# Designing a minibinder against an M67 family peptidase

The starting design is a 64-residue helical minibinder, modelled against an M67 family peptidase from Paenibacillus ginsengarvi.

Target sequence: MKRKNRKERCPVQHIERSVLQAIAWHCRRELPREGCGVLLGSSQTHSANPAVITAWTPIANRAINPLASFRFDEAEWIAALYAAERDSLSVLGLFHSHPQTEAYPSEDDITGTAWDRMSYWIISYAPPYSPDSPNVRAYWLNSATNRIVPCPYKLF

Starting design: MFLKILEKYLKKASGPEEKRRYIRKAYRKMTPEEKEEFREELHFAMFIPTGAKVTAESVKELLE

This is the structural model for those sequences.
């Protein structure tokens, strides 16, 4: 039946253009390693006003196989959380790159997710894309169902 | 208190090794009660959807 449920929301994530450019350049510089980090912005107060990603912080990738996976350096992750709190910012998203695979989360990428308002961003250089023209996709994880939903985003 | 001071020093730190060093320095100055509270806070903060599981060893490695 046409259960194209219009009530199931796919909230749009807003992100400043300069932030998207910066994380793409960061991940390009990390090639052939996966780059990763956090995306930051003011906490939303009410549902009518979507939060905007206005800042970012790189996190060193400590994965054993950094060409195909990422793992946040713990000290840099902790530093980012405290800096965000000091600046009255919230973590609105995480990003990492896929140097050779498509912009889609792996099972490892979604393991352990507990934050239900965080968008997950993947910057892919897999053909036909390149370091100069990556494919950038974002996703929501539904923490209750462990499902991945595309997250449309809008540049400002 | 300590958390705000830690934020300030970590902002100035360059890269993972300096940040680790400042975290460890702050930890060594804490009272036993503060250390316990800090370890608990780190445990929860490091339980994050990043593709890496936080363990008691992860917290120990950070603070050691």
């Amino acid at each position: 039946m046409k259960r194209k449920n219009r009530k199931e929301r796919c909230p749009v994530q807003h992100i400043e253009r300069s932030v998207l450019q910066a994380i793409a350049w960061h991940c390009r510089r990390e090639l052939p390693r996966e780059g990763c980090g956090v995306l930051l912005g003011s906490s939303q107060t009410h549902s009518a006003n979507p939060a905007v990603i206005t800042a970012w912080t790189p996190i060193a990738n400590r994965a054993i196989n950094p060409l195909a996976s990422f793992r946040f350096d713990e000290a840099e992750w902790i530093a980012a959380l405290y800096a965000a709190e000091r600046d009255s910012l919230s973590v609105l998203g995480l990003f990492h790159s896929h140097p050779q695979t498509e912009a889609y989360p792996s099972e490892d990428d979604i393991t352990g997710t507990a934050w239900d308002r965080m968008s997950y961003w993947i910057i892919s250089y897999a053909p036909p894309y390149s370091p100069d023209s990556p494919n950038v996709r974002a996703y929501w994880l539904n923490s209750a169902t462990n499902r991945i939903v595309p997250c449309p985003y809008k540049l400002f | 208190m300590f958390l705000k001071i830690l934020e300030k020093y970590l902002k100035k730190a360059s890269g993972p090794e300096e940040k680790r060093r400042y975290i460890r320095k702050a930890y060594r100055k804490m009272t036993p009660e503060e250390k316990e509270e800090f370890r608990e806070e780190l445990h929860f903060a490091m339980f994050i959807p990043t593709g890496a599981k936080v363990t008691a060893e992860s917290v120990k490695e950070l603070l050691e």

The binder's helices gather around one target helix, covering its Ala75, Ile78, Ala79 and Tyr82. Binder Lys19 and Arg20 form salt bridges with target Glu76 and Asp73, respectively, while a binder loop carrying Ile48, Pro49 and Thr50 lies against target Phe72, Trp77 and Met118. All structures and binding outcomes here are computed, and none has been checked by experiment. Each mutant is built on and compared with the best design so far, called the reference.

Mutant 1. L6M replaces a leucine in the binder's first helix that rests on target Tyr82. The substitution is a predicted gain for binding and is carried forward. Met6 still meets Tyr82, while binder Ala52 gains a backbone hydrogen bond with target Phe72, and binder Lys53 reaches target Arg71 and Asp108. Binder Met46 and Thr50 lose contacts. The flexible methionine may let the interface settle differently.

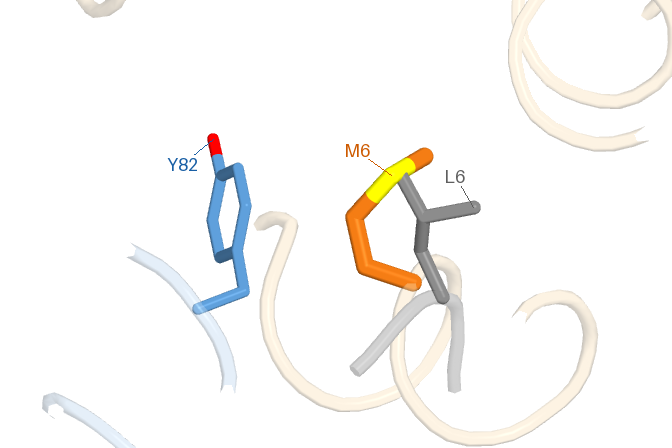
L6M beside target Tyr82, with the old side chain in gray, the new one in orange and the target in blue. Here and below, any dashes link polar atoms that lie close in one sampled model; only those that persist from model to model count as bonds in the text.

Mutant 2. A52E puts glutamate in the binder's loop, where alanine touches target Phe72 and hydrogen-bonds to its backbone. Predicted affinity comes out far behind the reference. No reliable pose emerges, perhaps because a larger, charged side chain cannot fit so near the aromatic ring.

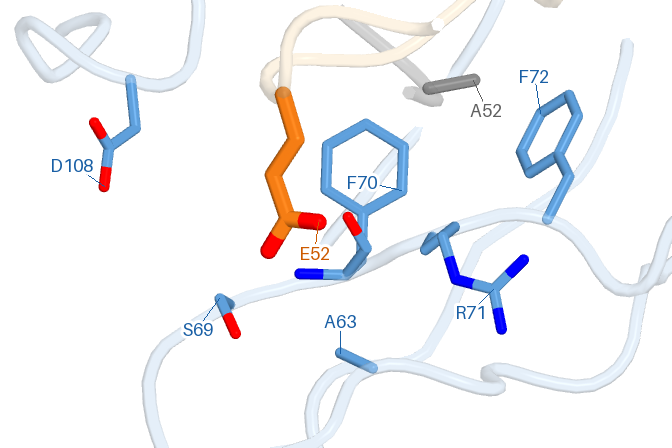
A52E laid onto the reference pose, near target Phe70, Arg71, Phe72 and Asp108.

Mutant 3. A52G removes the methyl group from the same alanine beside target Phe72. Interaction with the target is expected to be disfavoured. Gly52 holds no lasting contact, and neighbouring Lys53 lets go of target Arg71 and Asp108. Glycine probably leaves the loop too loose, so alanine may strike a balance between size and stiffness.

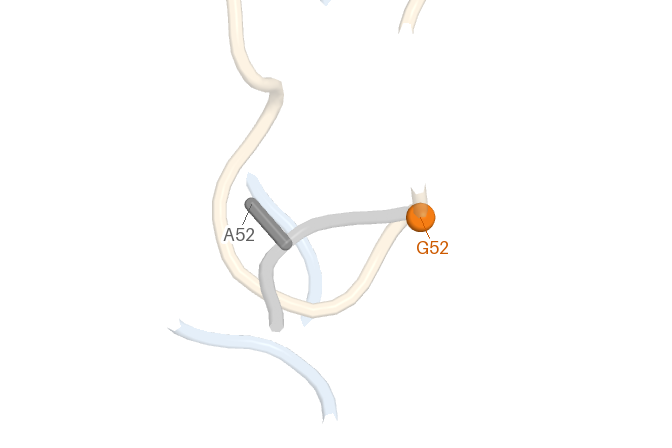
A52G with the old binder laid onto the new pose and no target residue close enough to draw.

Mutant 4. P16R replaces a proline in the binder's second helix that sits against target Glu76. This is a large predicted loss for binding, and the mutant cannot be placed with confidence. Arginine might seem a good partner for an acid, but proline's compact, rigid ring may matter more here.

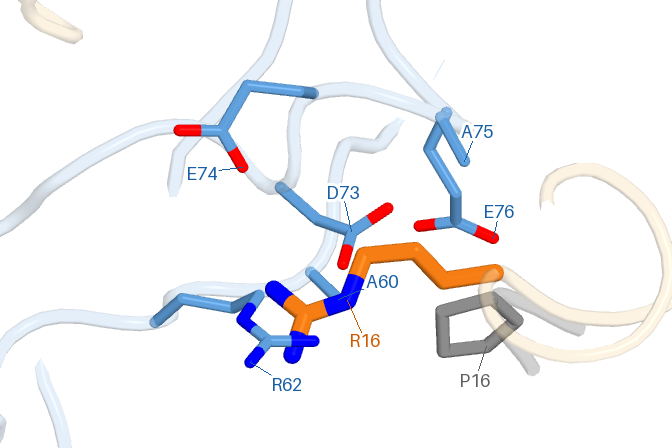
P16R laid onto the reference pose, near target Arg62, Asp73 and Glu76.

Mutant 5. L62K puts lysine in the binder's fourth helix, where leucine contacts target Glu74 and Ala75. Computed affinity falls far behind the reference, with no dependable pose. The cost of partly burying a charge probably outweighs any attraction to Glu74.

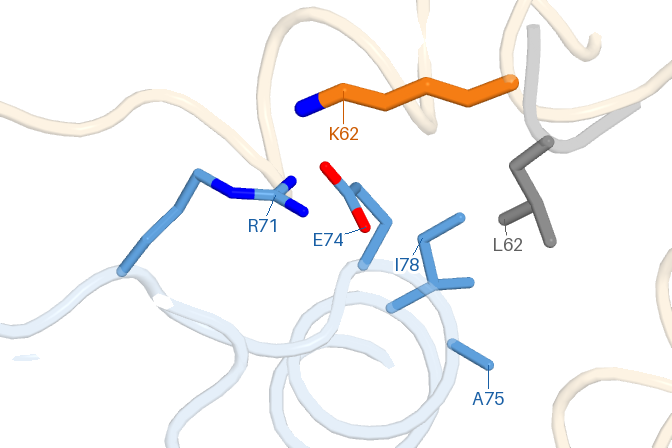
L62K laid onto the reference pose, near target Glu74, Ala75 and Ile78.

Mutant 6. F2L trades a phenylalanine in the binder's first helix, lying against target Tyr82, for leucine. Binding is predicted to be disfavoured. Leu2 only grazes the tyrosine, and binder Glu41 stops packing against it too. The smaller side chain seems unable to cover the ring as well.

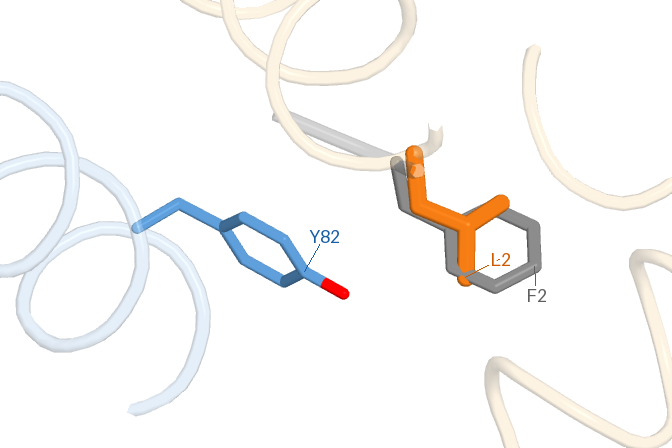
F2L beside target Tyr82.

Mutant 7. P49E replaces the binder's loop proline, which in the reference leans on target Trp77. The substitution is a large loss for modelled binding. Glu49 touches target Met118 instead, and although binder Met46 and Thr50 gain contacts, the hydrogen bond from binder Ala52 to target Phe72 disappears. A flexible, charged residue probably suits this hydrophobic patch poorly.

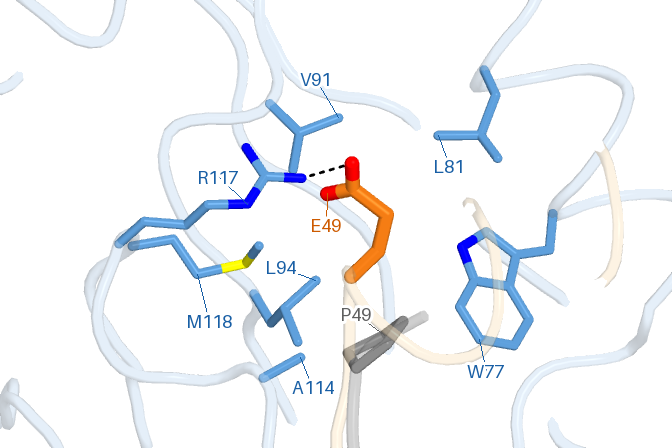
P49E among target Trp77, Val91, Leu94 and Met118.

Mutant 8. F47Q swaps a binder loop phenylalanine with no consistent target contact for glutamine. Predicted affinity comes out ahead, making this the new reference. Gln47 merely brushes target Thr113, but the binder shifts: its Pro16 reaches target Asp73, its Met46 regains target Glu74 and Ile78, and its Ala52 leaves target Phe72. The benefit may come from this repositioning more than from glutamine's own contact.

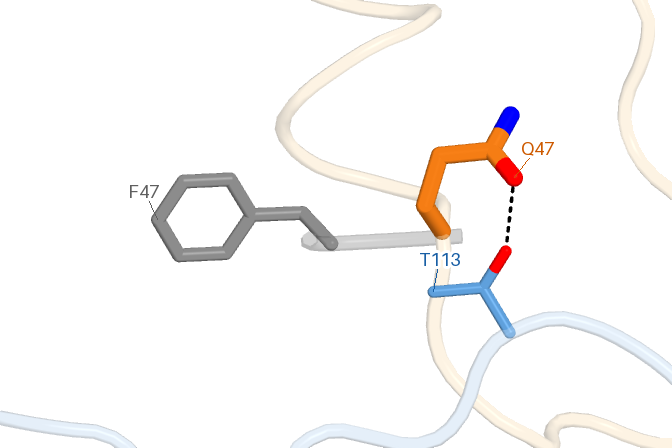
F47Q near target Thr113, with the old binder laid onto the new pose.

Mutant 9. L42F enlarges a leucine in the binder's third helix that presses on target Ile78. The interaction is predicted to be strongly disfavoured. Phe42 still meets Ile78, and new contacts appear elsewhere, but binder Leu62 loses its hold on that isoleucine. Crowding by the ring is plausible, though the contacts alone do not explain so large a drop.

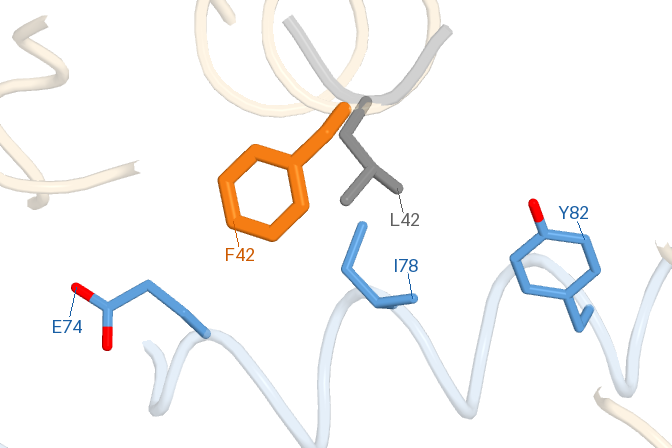
L42F beside target Glu74, Ile78 and Tyr82.

Mutant 10. P16K returns to binder Pro16, which now touches target Asp73 and Glu76. Lysine is a large predicted loss for binding and, like arginine, yields no trustworthy pose. Both results suggest that proline's shape matters, or that a positive charge is unwelcome near target Arg62.

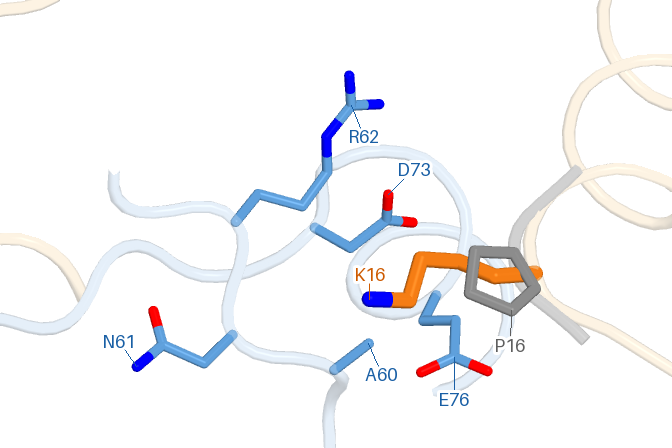
P16K laid onto the reference pose, near target Arg62, Asp73 and Glu76.

Mutant 11. I48M alters a binder loop residue nestled among target Trp77, Leu94, Trp115 and Met118. Modelled affinity comes out ahead of the reference, and the substitution is kept. Met48 retains Trp77 and Met118 and exchanges the others for target Val91, while binder Thr50 gains contact with Trp77. An unbranched hydrophobic chain may follow this surface more easily.

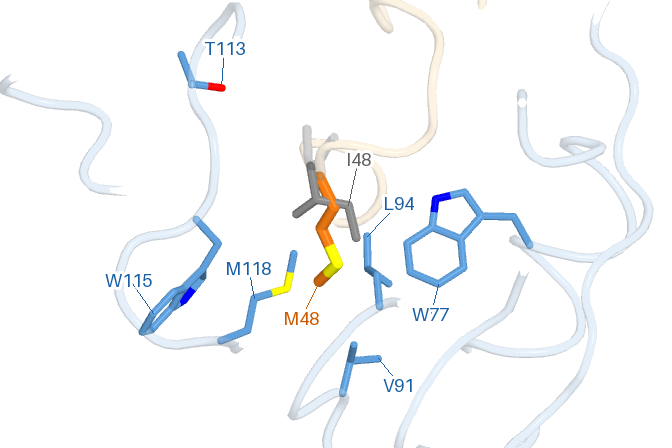
I48M among target Trp77, Val91, Leu94, Trp115 and Met118.

Mutant 12. K19Q neutralises a lysine in the binder's second helix that lies along target Ala75 and Ala79 and forms a salt bridge with Glu76. Binding is expected to be strongly disfavoured. No convincing pose is found. Glutamine cannot make the salt bridge, which suggests that this charge pair helps anchor the binder.

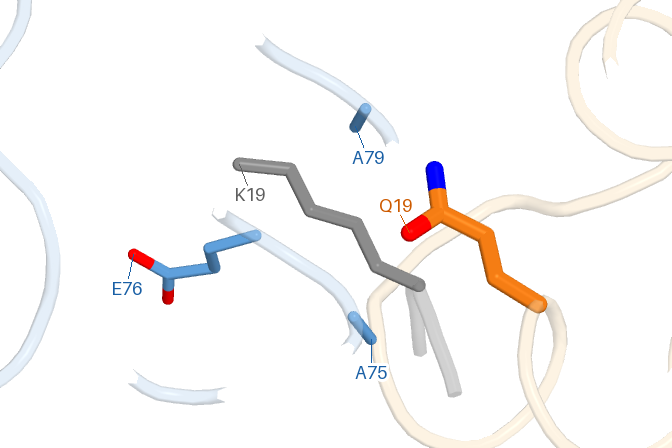
K19Q beside target Ala75, Glu76 and Ala79.

Mutant 13. A45I adds bulk in the binder's third helix, where alanine lightly touches target Trp77 and Leu81. The substitution is a predicted loss for binding. Ile45 contacts target Ile78, Leu81 and Tyr82, and its backbone hydrogen-bonds to Trp77. However, binder Met46 loses Trp77 and binder Met48 loses target Val91, so the added bulk may come at its neighbours' expense.

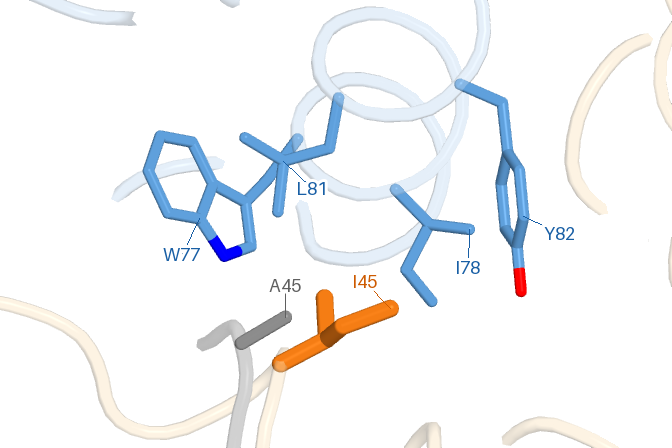
A45I among target Trp77, Ile78, Leu81 and Tyr82.

Mutant 14. I23W puts tryptophan in the binder's second helix, where isoleucine fits against target Ala75 and Ile78. Predicted affinity ends up far behind the reference, and the binding pose is uncertain. There is probably too little room between the helices for an indole ring.

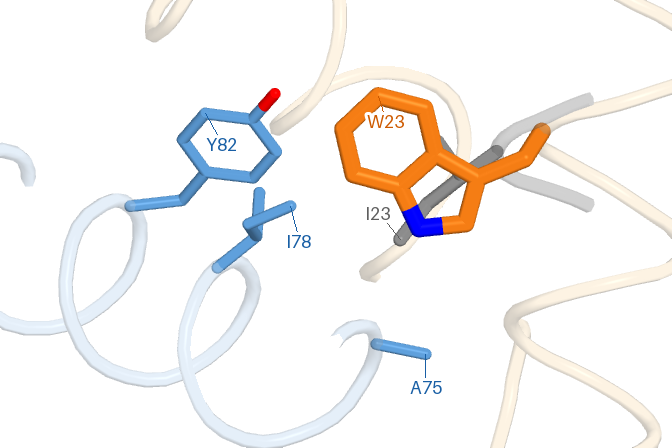
I23W beside target Ala75, Ile78 and Tyr82.

Mutant 15. L3I moves the branch point of a side chain in the binder's first helix that touches target Tyr82, Glu85 and Arg86. The interaction is predicted to be essentially unaffected, so the reference stays. Ile3 keeps Glu85 and Arg86 but loses Tyr82. Binder Glu41 and Leu42 now pack against that ring, which may compensate.

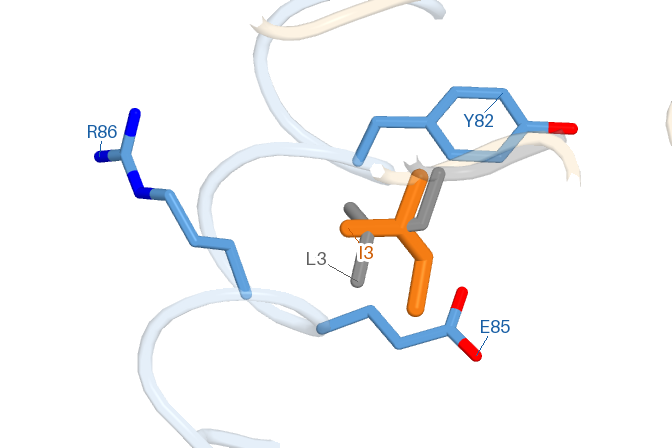
L3I beside target Tyr82, Glu85 and Arg86.

Mutant 16. M48L replaces the binder's loop methionine, which contacts target Trp77, Val91 and Met118. The change is about neutral for computed binding and is not kept. Leu48 meets target Trp77, Leu94, Trp115 and Met118, just as isoleucine did. Since leucine matches methionine without Val91, isoleucine's drawback may have been its branching close to the backbone.

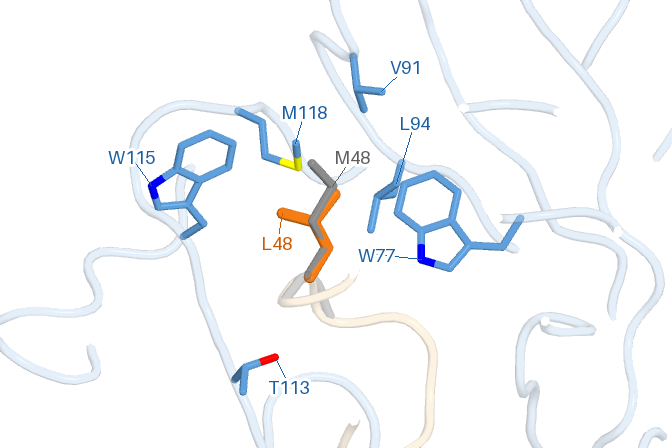
M48L among target Trp77, Val91, Leu94, Trp115 and Met118.

Mutant 17. R28K exchanges one positive residue for another in the binder's second helix, at a site with no persistent target contact. Predicted affinity comes out far behind the reference. Lys28 makes no lasting contact either. Elsewhere some contacts form and others break, including that of binder Met48 with target Val91, but these changes offer no clear explanation.

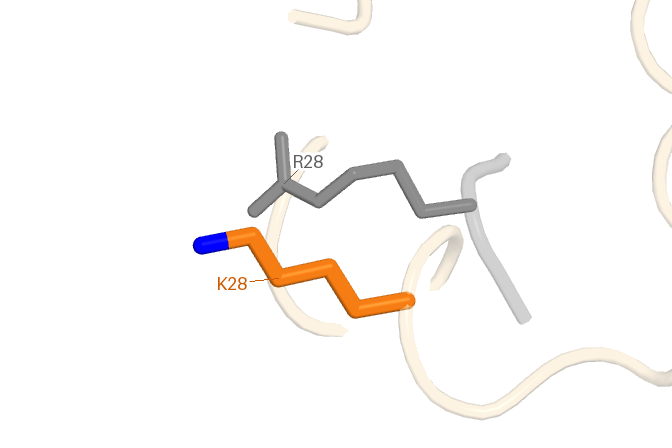
R28K, with no target residue close enough to draw.

Mutant 18. T50L replaces a binder loop threonine that touches target Phe72 and Trp77 and shares a backbone hydrogen bond with Phe72. Binding is predicted to be disfavoured. Leu50 keeps both aromatic partners, but the pose shifts and binder Lys53 takes over the bond to Phe72. Binder Met46 leaves target Glu74 and Ile78, and binder Met48 leaves Trp77, suggesting that the larger residue pushes the loop out of register.

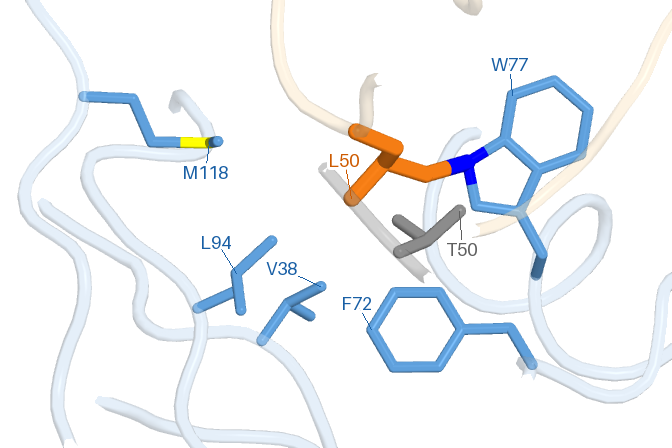
T50L near target Phe72, Trp77 and Leu94, with the old binder laid onto the new pose.

The best design is mutant 11, which combines L6M, F47Q and I48M. It is predicted to bind far better than the start, with a confidently modelled interface.

Final design: MFLKIMEKYLKKASGPEEKRRYIRKAYRKMTPEEKEEFREELHFAMQMPTGAKVTAESVKELLE

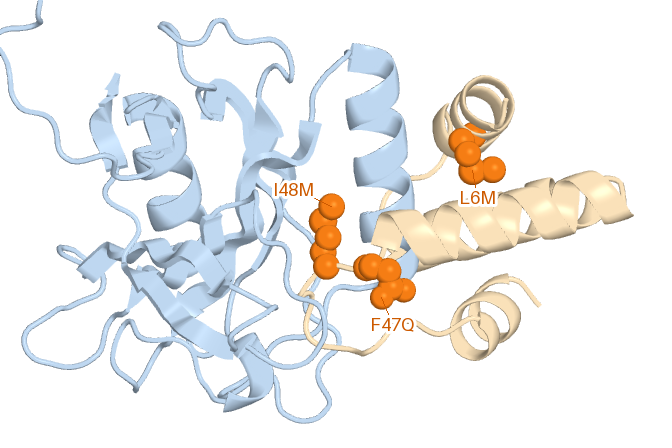
The final complex, with the target in pale blue, the binder in pale orange and side chains that differ from the start as orange spheres.

The predictions favour a close hydrophobic fit along the target helix from Ala75 to Tyr82. On the binder, that means an aromatic Phe2 and a flexible Met6 around target Tyr82, with leucine or isoleucine at position 3, and medium-sized aliphatic residues at 23, 42 and 62 around target Ile78. Near the acidic end of that helix, they favour a compact proline at binder position 16 and a lysine at 19 to pair with target Glu76.

For the target patch around Trp77, the preferred binder loop has glutamine rather than phenylalanine at 47, methionine or leucine at 48, proline at 49, threonine at 50 and alanine at 52. The predictions argue against extra bulk at binder positions 23, 42, 45 and 50, positive charge at 16 and 62, and negative charge at 49 and 52. They also favour keeping binder Arg28, even though it makes no steady contact with the target.